# Side-chain replacements in a nanobody against a bacterial CENP-V/GFA domain-containing protein

Target sequence: MLTGGCLCGDIRYEAGAGAMHQSACHCSMCRRASGAPFVAWFSVPRANFRWLQGQPATYVSSEHGKRSFCPRCGTQLMFKDDRYADEVDLTTCSLDEPGRFAPQSHIYTATQVEWVRLADGLPRYAGSRDAVSAGA

Starting nanobody: QVQLQESGGGLVQAGGSLRLSCAASGYTSSGVDFGWYRQAPGKEREFVAAIDGDGGTYYADSVKGRFTISRDNAKNTVYLQMNSLKPEDTAVYYCAAFEPHHDREDYWGQGTQVTVSS

Folding the sequences together gives this model.
């Protein structure tokens, strides 16, 4: 059972078993929304997720994408794609124990910030993990 | 459904220029990132250039200073201006569209051939 929340403590969540798609996203929207060079994410089945405390604010960031965050402290918490309603993405670093869920790949490296130098040897994808041209 | 159509490829002598276009249809959001990729015979497809929804541009080291990516959001069209072309730039060039931070819905064009003769 996974637990996490925002910096100020107003928003808390619980996520059950079934963490998947652990990735570091270098896309321009993740960078701008967080103020970080990339954001680590993991997915869980929607049925295994619940908010325990507080109500996040939501920003519609694209045609199908919605980003949820703490309105008081700004912590980015969740991404949902309306086309994949059976899962939700959570920011790995909003977990109480983020060290348990290391990224397994890098996505959207086409827009990676040039000064970011990583030596983790993980698979790299220019766009999504489904991209045909995914590089290793 | 998003569709991408490349144009502007052809045969050009080394040192010459070409301008590729990628027309997007079925998609009107300015929040989409676009990229150009290329694949030479017997080689893996490689990144060339990308432009994000805010107009930020990104280039592979091999094309920096020679290629320029741009977009016209009113026309849903992305351009790749290729100057100082070299024989090693010969490849099929593909346009791609990405909806960040989406894990699946990358869209690809059919490709346009660029051939640079020495």

The nanobody's CDR3 lies against target Cys25, Cys30, Trp41, Phe79 and Tyr108, with polar contacts to Arg83, Tyr84, Ser128 and Arg129. CDR2 meets the target helix spanning Ser28 to Arg32, and the framework reaches target Ala110, Glu114 and Ala126. Numbering is sequential along each chain, not by an antibody scheme.

All structures and binding outcomes here are computational estimates, and none has been measured. Each design is built on and compared with the reference, the best design so far.

## Design 1: His101 to Pro

In CDR3, His101 rests against target Cys25, Cys30, Trp41 and Phe79 and hydrogen-bonds to Asp89. Replacing it with Pro is predicted to strengthen binding, and this becomes the reference. Proline keeps the packing and adds target Arg67, though the Asp89 bond and some polar contacts elsewhere disappear. A compact, nonpolar ring probably suits this cysteine-rich, aromatic pocket.

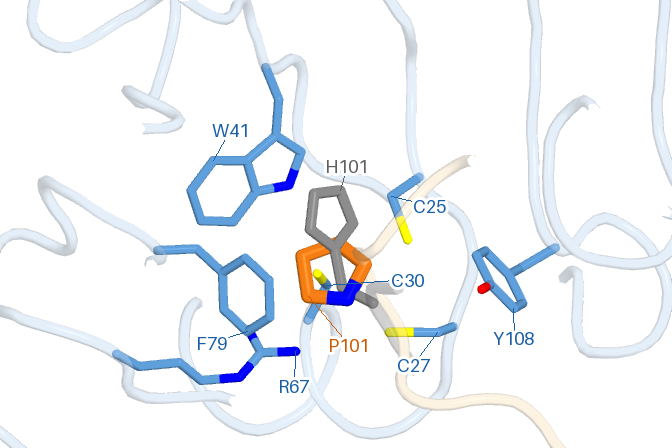
His101 to Pro by target Cys25, Cys30, Trp41 and Phe79, with the old side chain gray, the new one orange and target residues blue. The close-ups each come from a single predicted structure, whose polar contacts are dashed; the text goes by what most predictions agree on, which may be fewer bonds.

## Design 2: Phe98 to Leu

Phe98 of CDR3 covers target Tyr108, Gly127 and Ala131. With Leu there, the design ranks worse and is dropped. Leucine touches only Tyr108, suggesting that it takes a broad ring to span this surface.

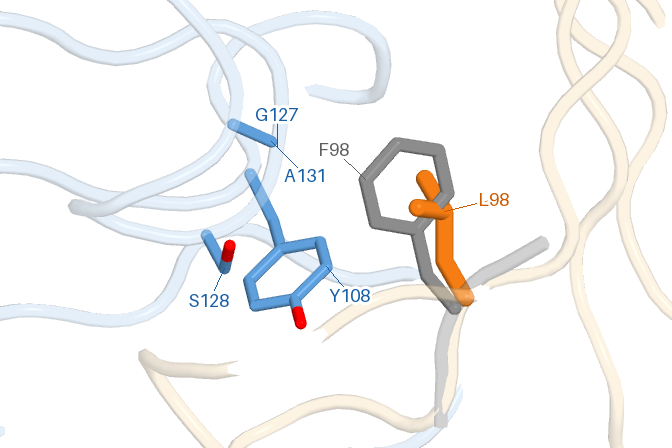
Phe98 to Leu beside target Tyr108, Gly127 and Ala131.

## Design 3: Asp33 to Asn, Asp106 to Thr

Asp33 in CDR1 grazes target Thr111, while Asp106 in CDR3 hydrogen-bonds to target Ser128. The two replacements are computed to be unfavorable, so both aspartates stay. Asn33 brushes target Ser28, and Thr106 bonds to both Ser128 and Asp130. These contacts do not explain the decline.

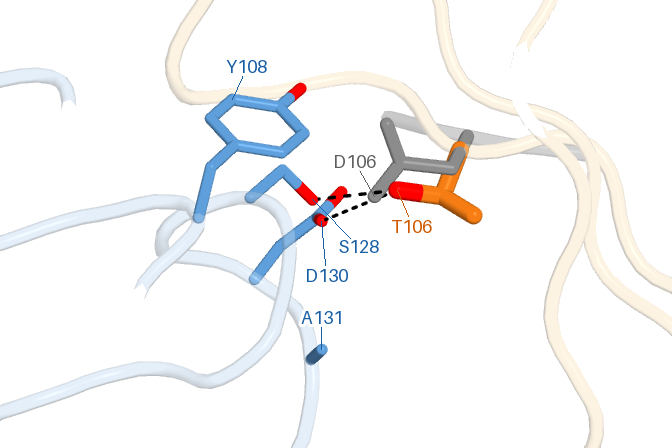
Asp106 to Thr near target Ser128 and Asp130.

## Design 4: Gly31 to Ile, Asp106 to Leu

Gly31 in CDR1 skims target Met29, Ser61 and Ser62, and Asp106 bonds to target Ser128. This design is expected to reduce affinity sharply and is discarded. No reliable binding arrangement emerges. Leucine's side chain cannot hydrogen-bond and isoleucine may crowd its loop, but their effects cannot be separated.

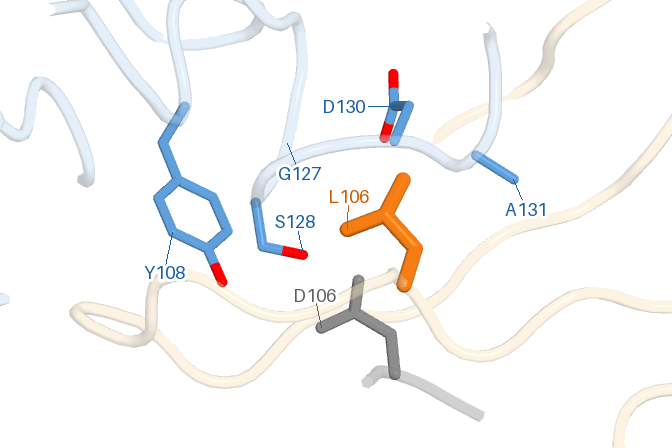
Asp106 to Leu near target Tyr108, Ser128 and Asp130.

## Design 5: Pro101 to Tyr

Pro101 sits among target Cys25, Cys30, Trp41, Arg67 and Phe79. Tyrosine here ranks far worse, so proline remains. The nanobody can no longer be placed with confidence, plausibly because tyrosine is too large for a pocket that accepts histidine or proline.

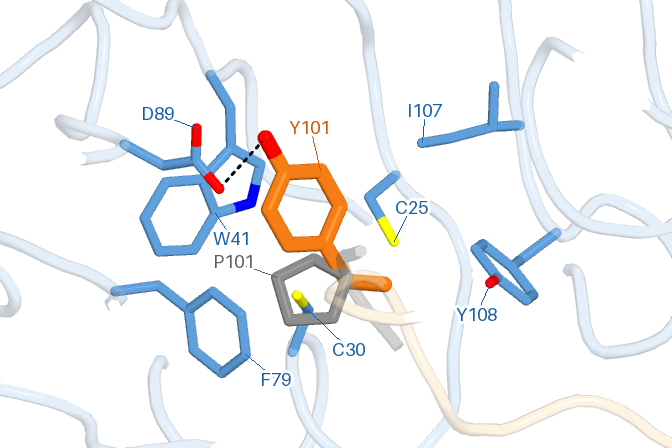
Pro101 to Tyr among target Cys25, Cys30, Trp41 and Phe79.

## Design 6: Tyr58 to Ala, Glu105 to Asp

Tyr58 in CDR2 hydrogen-bonds to target Arg31 and lies over Ala110 and Thr111. Glu105 in CDR3 bonds to target Tyr84 and, through its backbone, Asp130. Predicted binding is essentially unchanged, and the reference stands.

Ala58 retains only Ala110, while Asp105 keeps both partners but brings its negative charge near Asp130. New contacts elsewhere, including one from nanobody Tyr37 to target Gly127, may offset the losses.

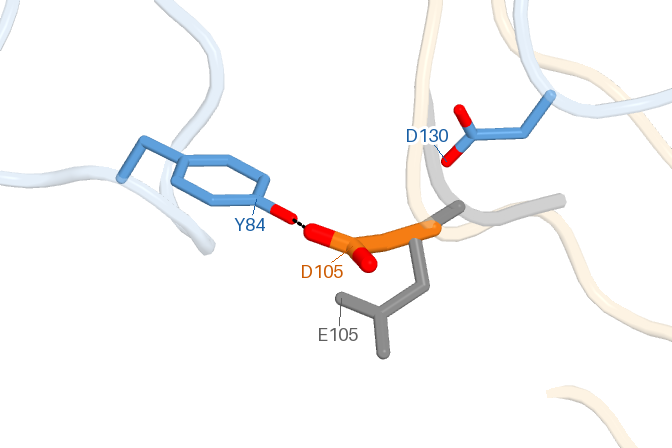
Glu105 to Asp beside target Tyr84 and Asp130.

## Design 7: Glu99 to Asp, Asp103 to Glu

In CDR3, Glu99 hydrogen-bonds to the target's Ser62 to His64 loop and forms a salt bridge with Arg83. Asp103 pairs with target Arg129 and touches Ile107. The swap is computed to be strongly unfavorable and is not kept. It yields no trustworthy complex despite preserving both charges, so side-chain length probably matters at one or both positions.

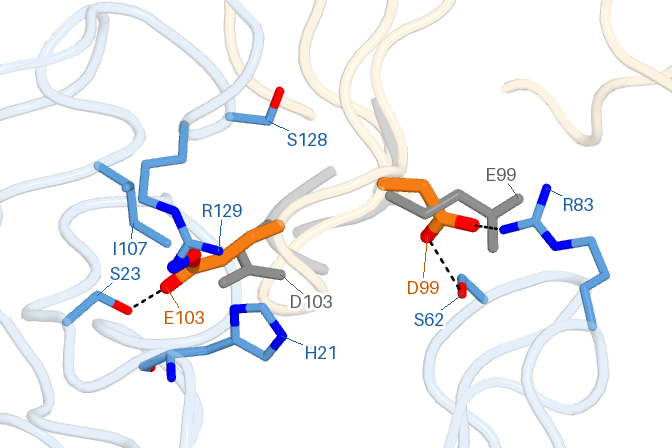
Glu99 to Asp and Asp103 to Glu, with target Ser62, Arg83, Ile107 and Arg129.

## Design 8: Glu99 to Gly, Tyr107 to Ser

Both CDR3 residues engage target Arg83, Glu99 by a salt bridge and Tyr107 by a hydrogen bond. Replacing them is predicted to weaken binding greatly, leaving the reference in place. The modelled complex is too uncertain to read, but neither new residue seems able to reproduce those interactions.

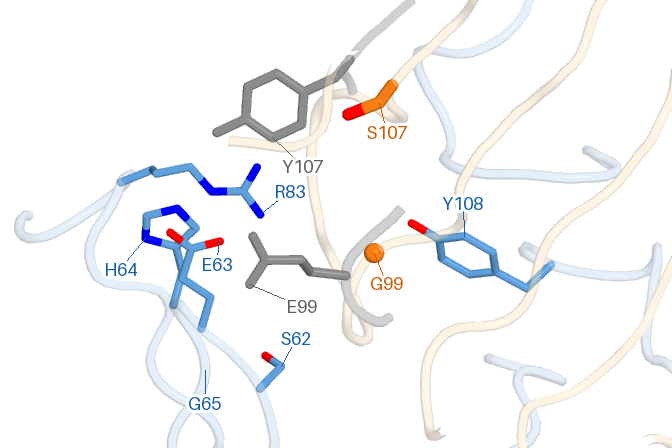
Glu99 to Gly and Tyr107 to Ser, with target Ser62, His64 and Arg83.

## Design 9: Gly31 to Asp

Gly31 makes only glancing contact with target Met29, Ser61 and Ser62. Aspartate ranks worse and is set aside. It just reaches target Met29, Tyr59 and Ser61, while nanobody Phe98 loses target Ala131. The added bulk or charge may disturb the fit without earning a firm contact.

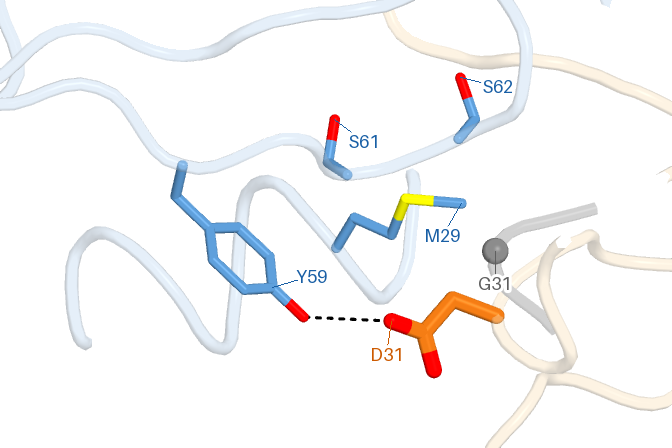
Gly31 to Asp near target Met29, Tyr59, Ser61 and Ser62.

## Design 10: Val32 to Tyr, His102 to Ser

Val32 in CDR1 has no consistent target partner. His102 in CDR3 rests on target Phe79, Asp81 and Tyr84, with a backbone bond to Tyr108. Together the replacements are expected to enhance affinity, and both enter the reference.

Tyr32 reaches target Glu63, which loses contacts with nanobody Glu99. Ser102 gives up Tyr84, keeps Phe79 and Tyr108, and hydrogen-bonds to Asp81. Either the ring's longer reach or the pairing of a hydroxyl with a carboxylate could account for the gain.

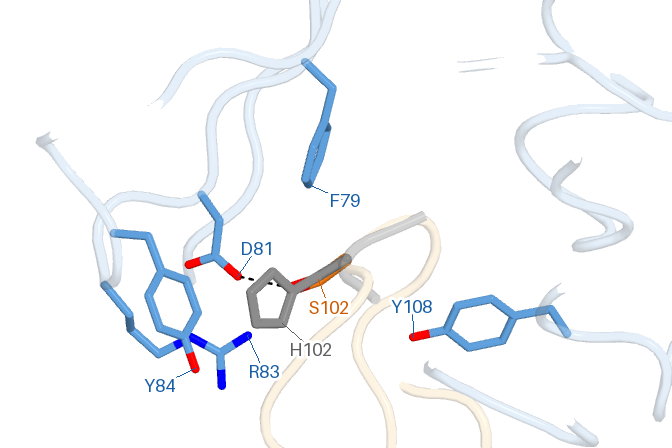
His102 to Ser among target Phe79, Asp81, Tyr84 and Tyr108.

## Design 11: Asp54 to Gln, Phe98 to Ile

Asp54 in CDR2 forms a salt bridge with target Arg32, and Phe98 spans target Tyr108, Gly127 and Ala131. The combination is computed to be unfavorable and goes no further. Neutral Gln54 merely leans on Arg32, and Ile98, like leucine earlier, holds only Tyr108. Both losses may contribute.

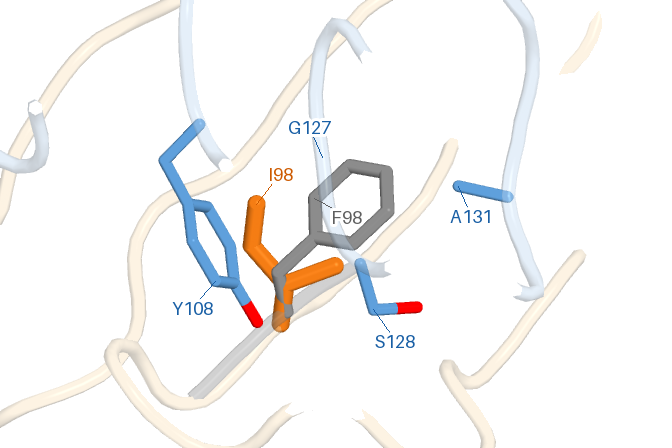
Phe98 to Ile beside target Tyr108, Gly127 and Ala131.

## Design 12: Gly53 to Arg, Glu105 to Asp

Gly53 in CDR2 makes no lasting target contact, while Glu105 bonds to target Tyr84 and Asp130. This design ranks better and becomes the reference.

Arg53 lies along target Met29 and hydrogen-bonds to Tyr59 and the Ser61 backbone. Asp105 keeps both partners and rests against Tyr84, despite the like charge of Asp130. Arginine's new contacts make it the likelier contributor, although neither replacement is tested alone.

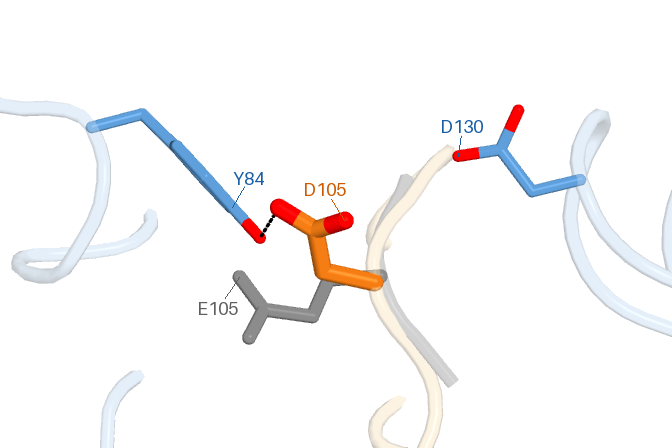
Glu105 to Asp with target Tyr84 and Asp130.

## Design 13: Phe98 to Leu, Glu99 to Val

Phe98 now touches target Tyr108 and Gly127, and Glu99 links the target's Ser62 to His64 loop with Arg83. The pair is predicted to weaken binding and is not adopted. Leu98 again contacts only Tyr108, and Val99 makes just a backbone bond to that residue. The lost polar network and reduced packing probably outweigh gains elsewhere.

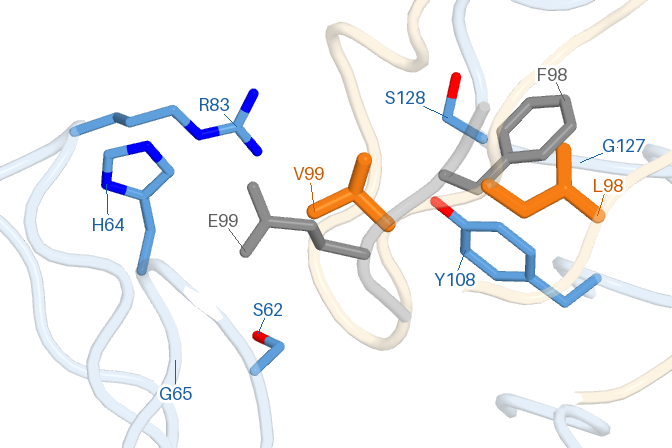
Phe98 to Leu and Glu99 to Val, with target Ser62, His64, Arg83 and Tyr108.

## Design 14: Phe34 to His

Phe34 in CDR1 has no persistent contact with the target. Histidine is expected to reduce affinity, so phenylalanine stays. His34 finds no partner either, but nanobody Pro101 loses target Arg67 and nanobody Ser102 loses target Phe79. The effect may be indirect, with a more polar ring supporting CDR3 less well.

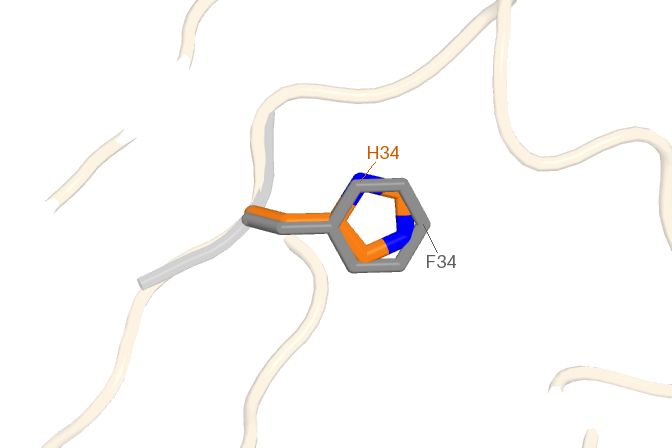
Phe34 to His, with no target residue close enough to draw.

## Design 15: Tyr58 to Ser, Asp105 to Asn

Tyr58 engages target Arg31, Ala110 and Thr111, and Asp105 bonds to target Tyr84 and Asp130. The design ranks worse, and the reference holds. Ser58 contacts only Ala110. Asn105 touches target Arg83 and Tyr84 but loses its former hydrogen bonds, and nanobody Arg53 releases target Tyr59. Since Design 6 tolerates a small residue at 58, position 105 is a tentative suspect.

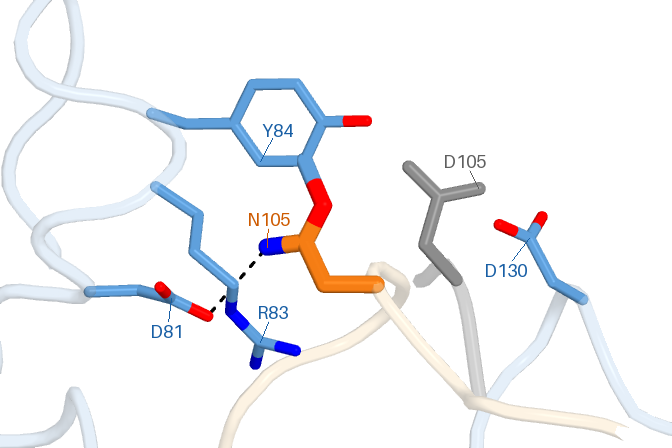
Asp105 to Asn near target Arg83, Tyr84 and Asp130.

## The resulting nanobody

Design 12 is the overall best, ranking far better than the start with a confidently predicted interface. It carries Val32 to Tyr, Gly53 to Arg, His101 to Pro, His102 to Ser and Glu105 to Asp.

Final sequence: QVQLQESGGGLVQAGGSLRLSCAASGYTSSGYDFGWYRQAPGKEREFVAAIDRDGGTYYADSVKGRFTISRDNAKNTVYLQMNSLKPEDTAVYYCAAFEPPSDRDDYWGQGTQVTVSS

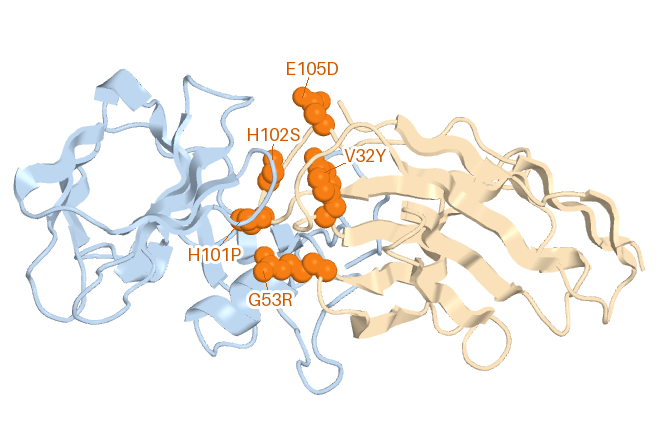
The final complex, with the target pale blue, the nanobody pale orange and the replaced side chains as orange spheres.

## What this target wants from a binder

The predictions favor a closely fitted CDR3: compact Pro101 in the target's cysteine-rich pocket, aromatic Phe98 across target Tyr108 and Gly127, and acidic Glu99 and Asp103 facing target Arg83 and Arg129. Hydrogen-bonding side chains at nanobody positions 102, 105, 106 and 107 complete that surface. Around it, they favor nanobody Tyr32 and Arg53 for reach and Asp54 for its salt bridge. Apart from positions 98 and 101, these preferences rest on paired replacements and are less certain.

On the nanobody, the predictions argue against a bulky ring at 101, aliphatic residues at 98, shortening or neutralizing Glu99, enlarging Gly31 and putting histidine at 34. Even replacements that preserve charge, or that sit away from the target, can weaken predicted binding.